The target is 2-phospho-L-lactate guanylyltransferase from Planctomycetaceae.

Here is its sequence: MSENGCIAVFVKTPELSPVKTRLAAGIGEAAAREFYIASVKAVEALVANAREEFGLTPFWAVAEEEALSHERWHAFESISQGTGQLGDRLHHVYEQLVDRFDFVLFIGADAPQLTLSLLKEADSVMDSHPFAISRTDDGGYSLFAGGKQLPANVWRSVPYSAETTAEEFCLRLRQFGEVAELETTFDVDDLQTLQRLADHSAEGLLPAQIEAIELARQFSHLQS

And here is our starting minibinder, 64 residues long: MRFSPETQARIENIRDRARGLSYVIEAFESGDLDDSPFPGVSREKEARFIAEQLASILRDAAAL

Predicted starting complex, target first:
């Protein structure tokens, strides 16, 4: 096994599960679904580029067991998120990967504006830190990286859906090692963050990422 | 057609947002997360969000 990291992209299958439901409440289900698909394609392009540039092995972490072979997820190897609450699912994916690679990155498909430089920074800090995190303004995080085993309780005891989620996760991680703080980011989860994406610079982004920003501009006008 | 194409599109938008909001309410009730794997939103803020979306839908429906 080479000394390389991997990245698991957490996704839901829009043909099987509701997606972007907070966004859908603001712009409608059809537009939100179209945006989600563009956001997945943006993240797919970014992760494929990271594989080419510095050897980060990609995985889809798929929410729906029946979608593991779905054509939407063909670009990378698919693994199941498993069952249970969010903490159970994060633990399940992490445990499958952390012994196979020097480190594991977790991202979702909710931040189409993520940069290759952020992924490079995460890869680089893992040479000297067992953990890294990119926090979001709402108290969550958009990226986590881990390079060592963690007990299930670290994942299960975090208060997800709270303003303290990232803080409480970091408190638990620090019992096992230092946590590097990366550049902050944001997820696109509702009309407000869609508008923030619409105003985001497209400089240096891949074509698929620019397409997601252009859709954000288009769909933000639906509420004017 | 009973409505102009413009009015019909507005009706469809209201319906689509109501569908999205119903999933948000279901997630709020169950405590399950929606489509974000790493959210930080509190229950108090989520309840306010639901109220804001209901008010927005109501305003648009009243303007039909």
């Amino acid at each position: 096994m080479s000394e390389n990291g991997c990245i698991a992209v957490f996704v839901k299958t829009p043909e099987l599960s509701p997606v972007k439901t907070r966004l859908a409440a603001g712009i409608g289900e059809a537009a939100a679904r179209e945006f989600y698909i563009a956001s997945v394609k943006a993240v797919e392009a970014l992760v494929a580029n990271a594989r080419e540039e510095f050897g980060l092995t990609p995985f889809w972490a798929v929410a729906e067991e029946e979608a593991l072979s779905h054509e939407r997820w063909h670009a990378f190897e698919s693994i199941s998120q498993g069952t249970g609450q969010l903490g159970d699912r994060l633990h399940h994916v992490y445990e499958q990967l952390v012994d196979r690679f020097d480190f594991v990155l977790f991202i979702g498909a909710d931040a189409p504006q993520l940069t290759l430089s952020l992924l490079k920074e995460a890869d680089s800090v893992m040479d000297s830190h067992p953990f890294a995190i990119s926090r979001t303004d709402d108290g969550g995080y958009s990226l986590f990286a881990g390079g060592k085993q963690l007990p299930a309780n670290v994942w299960r005891s975090v208060p997800y859906s709270a303003e303290t989620t990232a803080e409480e996760f970091c408190l638990r991680l620090r019992q096992f090692g230092e946590v590097a703080e990366l550049e902050t980011t944001f997820d696109v989860d509702d009309l407000q963050t869609l508008q923030r994406l619409a105003d985001h610079s497209a400089e240096g982004l891949l074509p698929a990422q620019i397409e997601a920003i252009e859709l954000a501009r288009q769909f933000s006008h639906l509420q004017s | 057609m009973r409505f102009s194409p413009e009015t019909q599109a507005r009706i469809e938008n209201i319906r689509d947002r109501a569908r999205g909001l119903s999933y948000v309410i279901e997630a709020f009730e169950s405590g399950d997360l929606d489509d974000s794997p790493f959210p930080g939103v509190s229950r108090e803020k989520e309840a306010r969000f639901i109220a804001e979306q209901l008010a927005s839908i109501l305003r648009d429906a009243a303007a039909l």

Every structure we discuss is a computed model, and every effect on binding is predicted from those models rather than measured.

We begin with two substitutions in the binder, aspartate 35 to glutamate and glutamate 46 to proline. Under this pair, binding to the target is predicted to be worse. Asp35, in the binder's loop, touches target Lys12 and hydrogen bonds to the backbone of Lys20, while Glu46, in the binder's second helix, forms a salt bridge with target Arg22. The variant cannot be placed reliably on the target. Proline removes a charge and may disturb the helix, but either change could be responsible. The starting design remains the current lead.

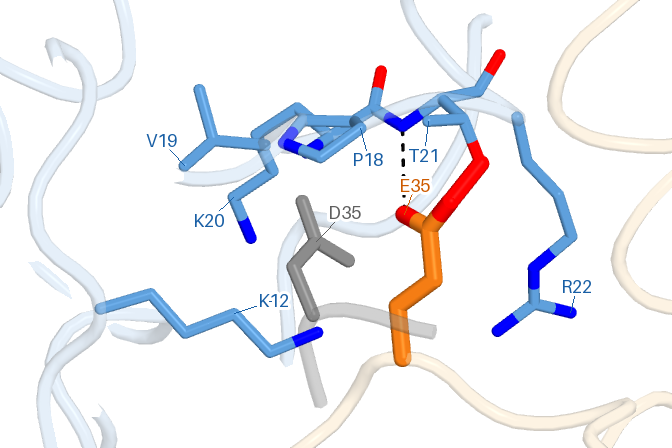
Aspartate 35 to glutamate, with the old side chain in gray, the new one in orange, and target residues including Lys12 and Lys20 in blue. Each close-up shows one of several predicted models, with close polar atoms joined by dashes; only those that persist from model to model count as bonds in the text.

Round two changes aspartate 32 to alanine in the loop. For this variant, the predicted affinity holds about steady. Asp32 only grazes target Gln85, and alanine makes no lasting contact, so there is probably little to lose. Nearby, binder Asp35 trades its contact with target Lys12 for hydrogen bonds to Thr21 and the Arg22 backbone. We do not carry the substitution forward.

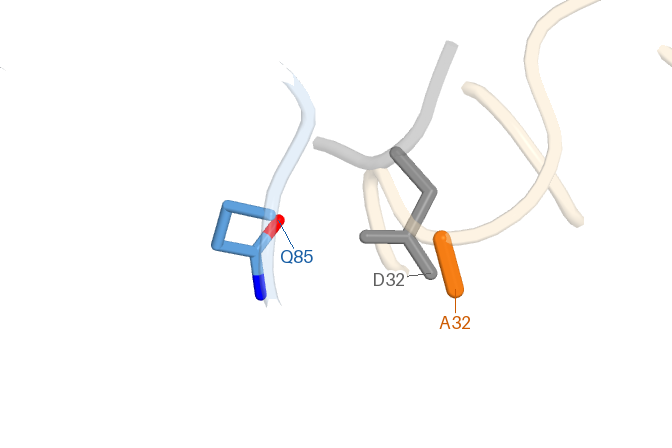
Aspartate 32 to alanine, shown with target Gln85.

Next come leucine 21 to isoleucine and valine 41 to asparagine. With these, the modelled association with the target seems to deteriorate sharply. Leu21, in the first helix, rests on target Ala25, and the binder's Val41 makes a backbone hydrogen bond with target Ala162. No dependable bound arrangement emerges afterward. Branching close to the helix backbone might hurt, as might a polar group in the loop, but we cannot separate them.

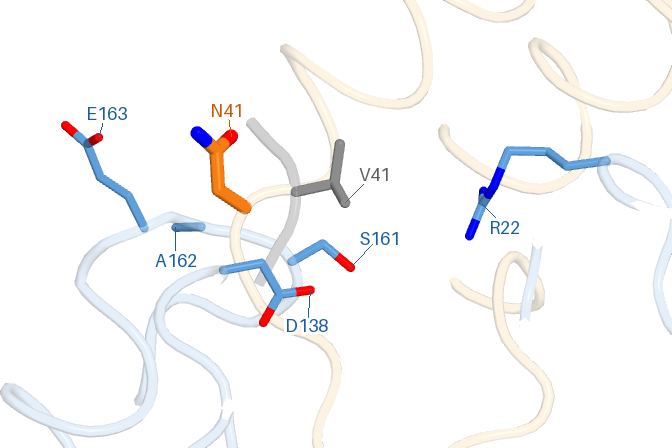
Valine 41 to asparagine, with target residues including Asp138, Ala162 and Glu163.

Round four takes arginine 17 to glutamine. Relative to the current lead, this seems to strongly disfavor complex formation in the prediction. From the first helix, Arg17 lies against target Ala25, Gly26 and Ile27, whereas the glutamine variant has no convincing placement. The arginine makes no salt bridge here, so its value may lie in how much surface its long side chain covers.

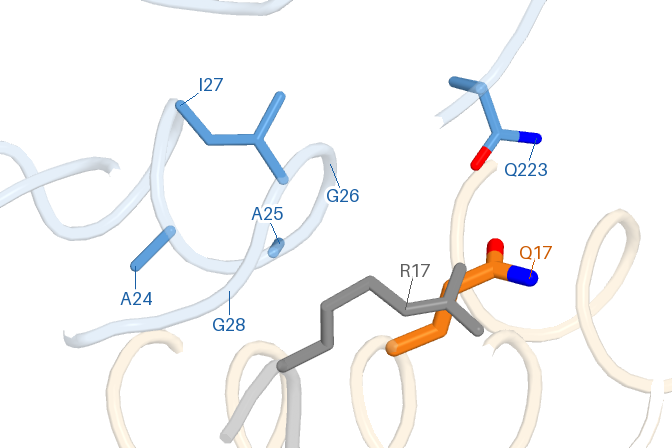
Arginine 17 to glutamine, with the target stretch from Ala24 to Gly28.

Now consider tyrosine 23 to asparagine, on the same helix. Note that this is expected to leave the strength of the complex essentially unchanged. Tyrosine leans on target Pro18 and Thr21. Asparagine keeps Thr21, gives up Pro18 and hydrogen bonds to target Glu29, which binder Arg19 now touches too. The new contacts plausibly offset the lost ring, and the current lead keeps its tyrosine.

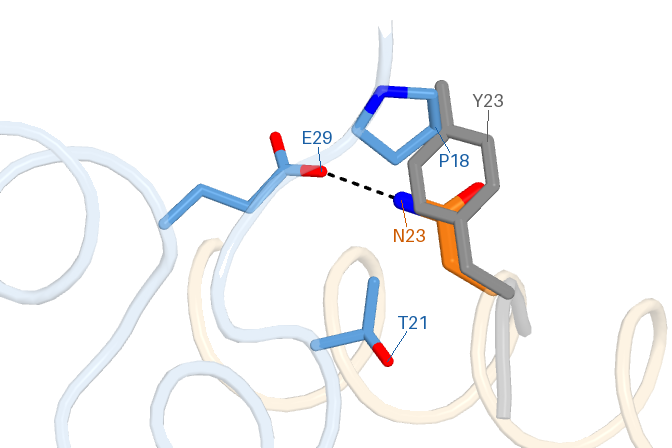
Tyrosine 23 to asparagine, with target Pro18, Thr21 and Glu29.

In round six we turn to the second helix and change phenylalanine 49 to methionine. Under this substitution, predicted binding is far worse. The ring sits against target Arg22, Ala25 and Asp190, and with methionine the binder's position becomes uncertain. Both residues are hydrophobic, which suggests that this site favors a flat, rigid ring over a flexible chain.

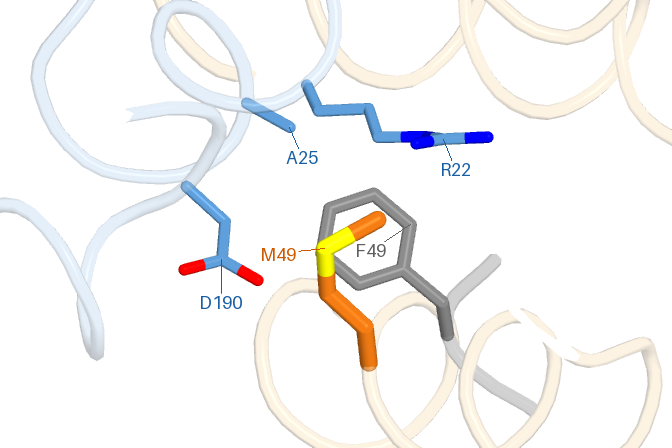
Phenylalanine 49 to methionine, with target Arg22, Ala25 and Asp190.

Round seven pairs arginine 17 to glutamine with glycine 40 to alanine. For this variant, the computed affinity declines steeply. In the current lead, Arg17 covers target Ala25 through Ile27, and the loop's Gly40 makes backbone hydrogen bonds with target Ala162 and Glu163. The variant gives us no trustworthy contacts to compare. Since the glutamine was very damaging alone, we learn little about the alanine.

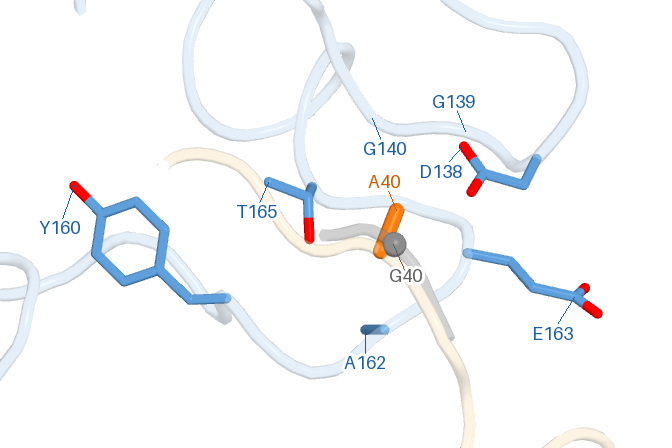
Glycine 40 to alanine, with target residues including Gly140, Ala162 and Glu163.

Staying in the loop, we take phenylalanine 38 to isoleucine and glycine 40 to glutamate. With both, the predicted association seems to deteriorate greatly. Phe38 fills a largely hydrophobic pocket of target Leu90, Phe106, Ile107, Tyr141 and Ser142, and binder Gly40 supplies the backbone bonds we just saw. The variant finds no reliable fit. Isoleucine may underfill the pocket, or glutamate may be repelled by acidic target residues such as Asp138.

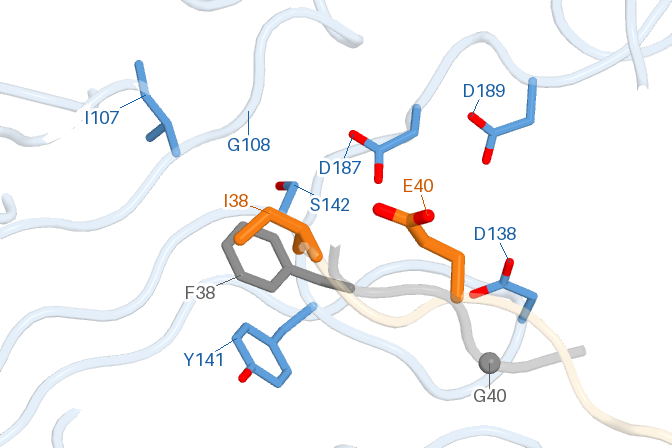
Phenylalanine 38 to isoleucine and glycine 40 to glutamate, with target residues including Ile107, Asp138, Tyr141 and Ser142.

Round nine changes leucine 33 to isoleucine, again in the loop. Compared with the current lead, this seems to leave modelled complex formation unaffected. Leucine touches target Ser161, while isoleucine has no consistent partner, and binder Asp35 shifts as it did in round two. The Ser161 contact looks dispensable, or at least easily offset. We stay with the starting design.

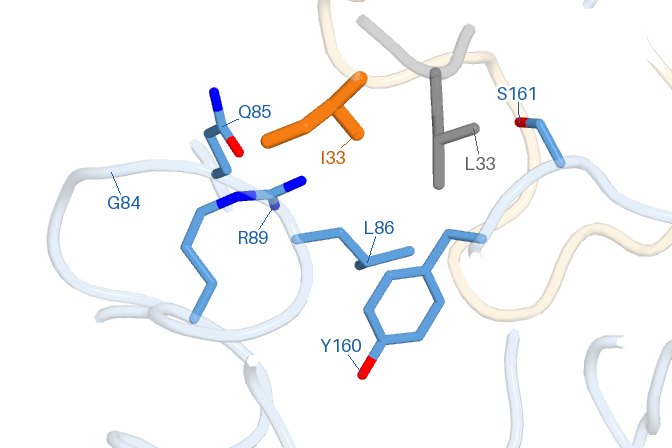
Leucine 33 to isoleucine, with target residues including Leu86, Tyr160 and Ser161.

Next we combine proline 37 to leucine with glycine 40 to histidine. This pair is expected to leave the complex about as strong as before. Leucine keeps proline's contacts with target Phe10 and Gly108 and also reaches Leu90 and Ile107. Histidine settles against target Gly140 but loses glycine's backbone bonds, and binder Pro39 loses its bond to target Thr165. The extra packing, along with a new salt bridge from binder Arg19 to target Glu29, may balance those losses. Neither substitution is kept.

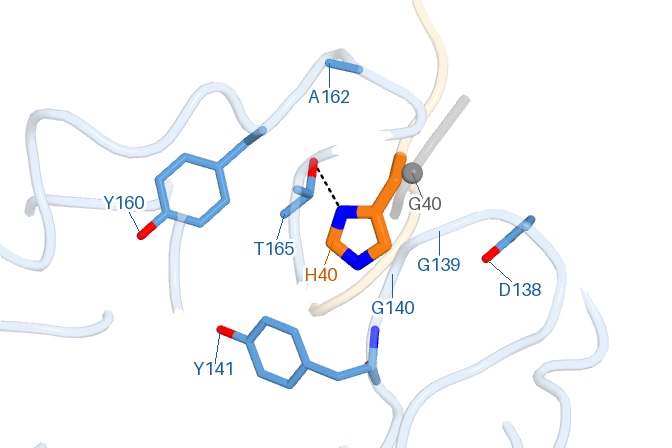
Glycine 40 to histidine, with target residues including Gly140, Ala162 and Thr165.

Round eleven is glutamate 46 to tryptophan, in the second helix. Under this change, computed binding is worse. A bulky, neutral ring cannot reproduce glutamate's salt bridge to target Arg22, and the model settles on no clear complex. Together with round one, this suggests that the charge pair matters, though tryptophan's size could also contribute.

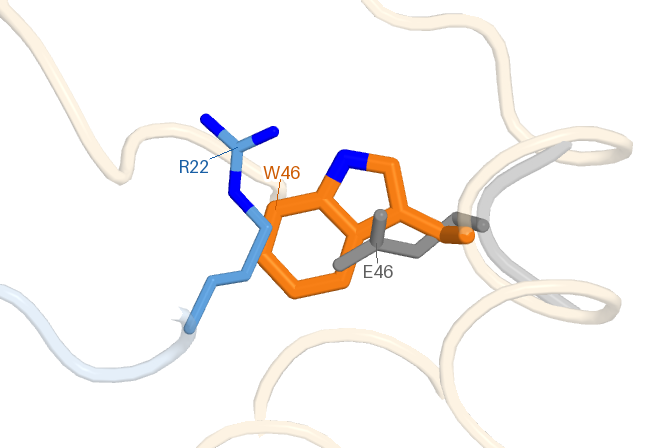
Glutamate 46 to tryptophan, shown with target Arg22.

Back on the first helix, we change valine 24 to leucine. For this variant, the predicted affinity improves. Both side chains contact target Thr21 and Arg22, but leucine reaches farther and is generally more at home in a helix, so it may seat this region better. Around it, binder Tyr23 gains contact with target Glu29, binder Asp35 forms a salt bridge with target Lys20, and binder Glu46 packs against Arg22, although binder Phe49 leaves target Ala25. This becomes the current lead.

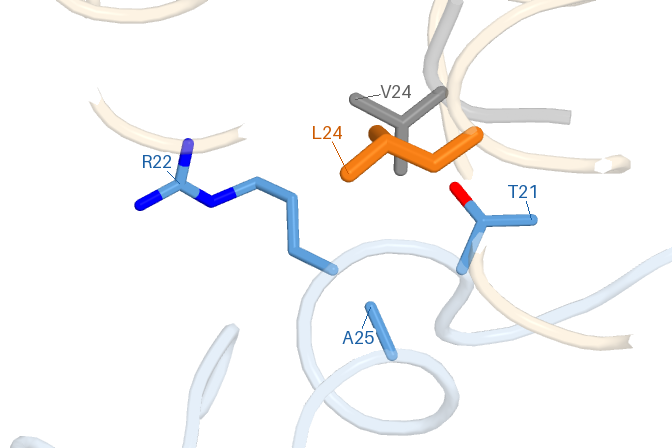
Valine 24 to leucine, with target Thr21, Arg22 and Ala25.

On that background, round thirteen adds leucine 33 to asparagine and phenylalanine 49 to tyrosine. With these, the modelled association seems to hold. Position 33 stays marginal, brushing target Thr21 and Arg22 instead of Ser161. Tyrosine preserves the ring's contacts with target Arg22 and Asp190 and adds a hydrogen bond to the Arg22 backbone. That fits a preference for an aromatic residue here, but the pair brings no clear gain and is set aside.

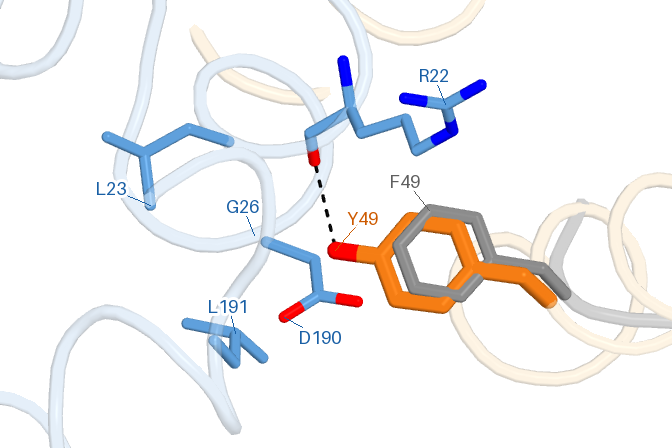
Phenylalanine 49 to tyrosine, with target residues including Arg22 and Asp190.

Now we take glycine 20 to valine, in the first helix, and glycine 40 to asparagine. Relative to the current lead, the pair seems to disfavor complex formation in the model. Valine presses on target Ala24, Ala25 and Glu29, which glycine only skims, while binder Asp16 loses its contact with target Gly28 and its hydrogen bonds to Glu29. Asparagine bonds to target Asp138 in place of Ala162 and Glu163. In both regions, the lost backbone bonds may outweigh the new contacts, though we cannot apportion the cost.

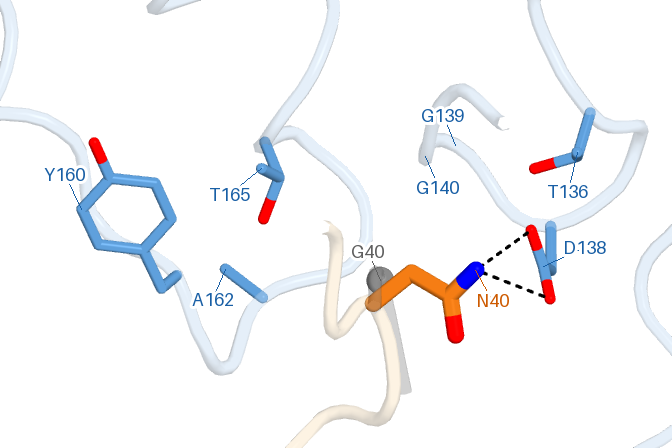
Glycine 40 to asparagine, with target residues including Asp138 and Ala162.

Round fifteen changes glutamine 53 to tyrosine. Note that this is expected to weaken the complex greatly. Gln53 reaches from the second helix to target Ala25, and with tyrosine no credible bound position appears. Binder Arg17 and Leu21 also gather around that alanine, so a large ring may crowd the site, although the contacts alone do not establish this.

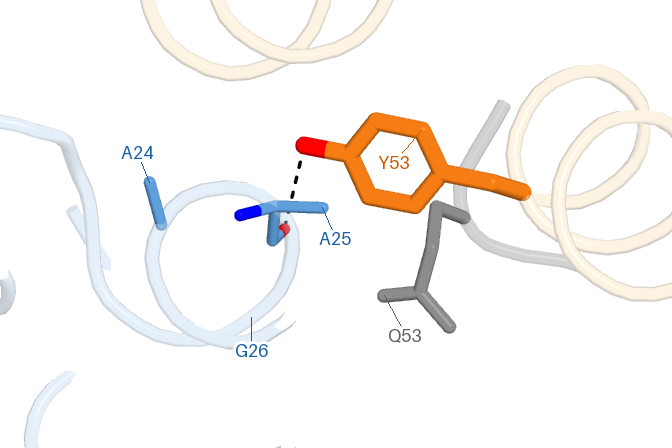
Glutamine 53 to tyrosine, with target Ala24, Ala25 and Gly26.

Then comes aspartate 16 to glutamate, in the first helix. Under this substitution, binding is predicted to be better. Both residues touch target Gly28 and hydrogen bond to the backbone of Glu29 and Ala30, at the start of a target helix, where an acidic group is often welcome. Glutamate no longer packs against Glu29, yet their like charges remain close, and binder Asp35 loses its salt bridge to target Lys20. The contacts do not readily explain the gain. Glu16 joins Leu24 in the current lead.

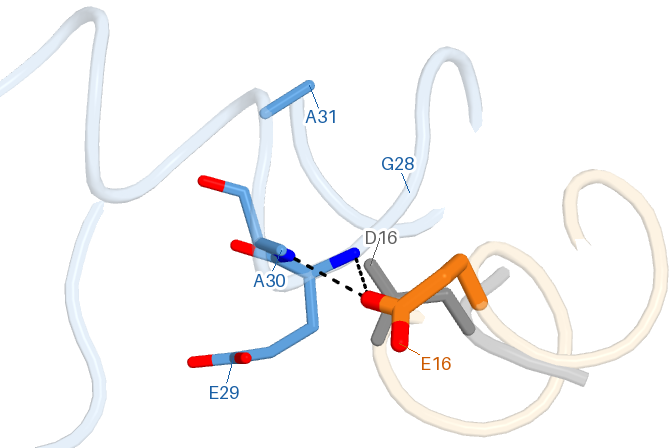
Aspartate 16 to glutamate, with target Gly28, Glu29, Ala30 and Ala31.

Round seventeen returns to the loop with proline 37 to tyrosine and proline 39 to glycine. For this variant, the computed affinity improves. Tyrosine keeps target Phe10, leaves Gly108, and lies along Val11 and Lys12, hydrogen bonding to their backbones. Glycine gives up proline's packing on target Leu86 and Ser161 and its hydrogen bonds to Ser161 and Thr165. However, binder Gly40 now bonds to Thr165, and binder Asp34 to target Thr21. A more flexible loop may help tyrosine reach its partners, but the credit belongs to the pair, and we keep both.

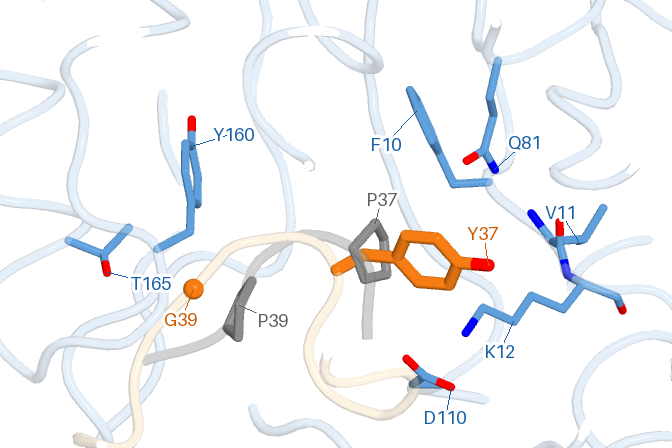
Proline 37 to tyrosine and proline 39 to glycine, with target residues including Phe10, Val11, Lys12 and Thr165.

That gives us the best design overall, which carries Glu16, Leu24, Tyr37 and Gly39. It is predicted to bind far better than the starting design, and its interface is modelled with confidence.

Here is its sequence: MRFSPETQARIENIRERARGLSYLIEAFESGDLDDSYFGGVSREKEARFIAEQLASILRDAAAL

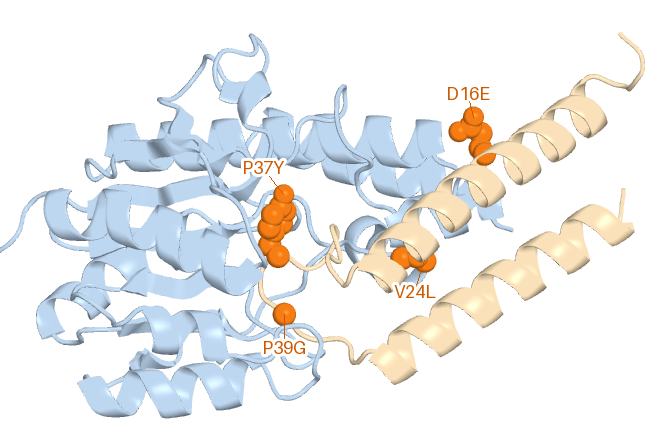
The whole final complex, with the target in pale blue, the binder in pale orange, and side chains that differ from the start as orange spheres.

So what does this target want from a binder? Along the target stretch from Thr21 to Ala30, the predictions favor a first helix with glutamate at 16 to meet the backbone, a long arginine at 17 and leucine at 24. On the binder's second helix, they favor glutamate at 46 and an aromatic ring at 49, both against target Arg22, with glutamine at 53 beside target Ala25.

In the binder's loop, they favor tyrosine at 37 together with glycine at 39. The best design also retains Phe38 in the hydrophobic pocket, Asp35 and Gly40 bonding to the target backbone, and Lys45 paired with target Glu163, though none of these was changed alone. Binder positions 23, 32 and 33 tolerate the replacements tried.

The predictions argue against glutamine at 17, tryptophan at 46, methionine at 49 and tyrosine at 53. They also suggest caution with side chains at 20 and 40, although that evidence comes from pairs, and histidine at 40 is tolerated alongside leucine at 37. Before adding a contact here, ask which backbone hydrogen bonds it might displace.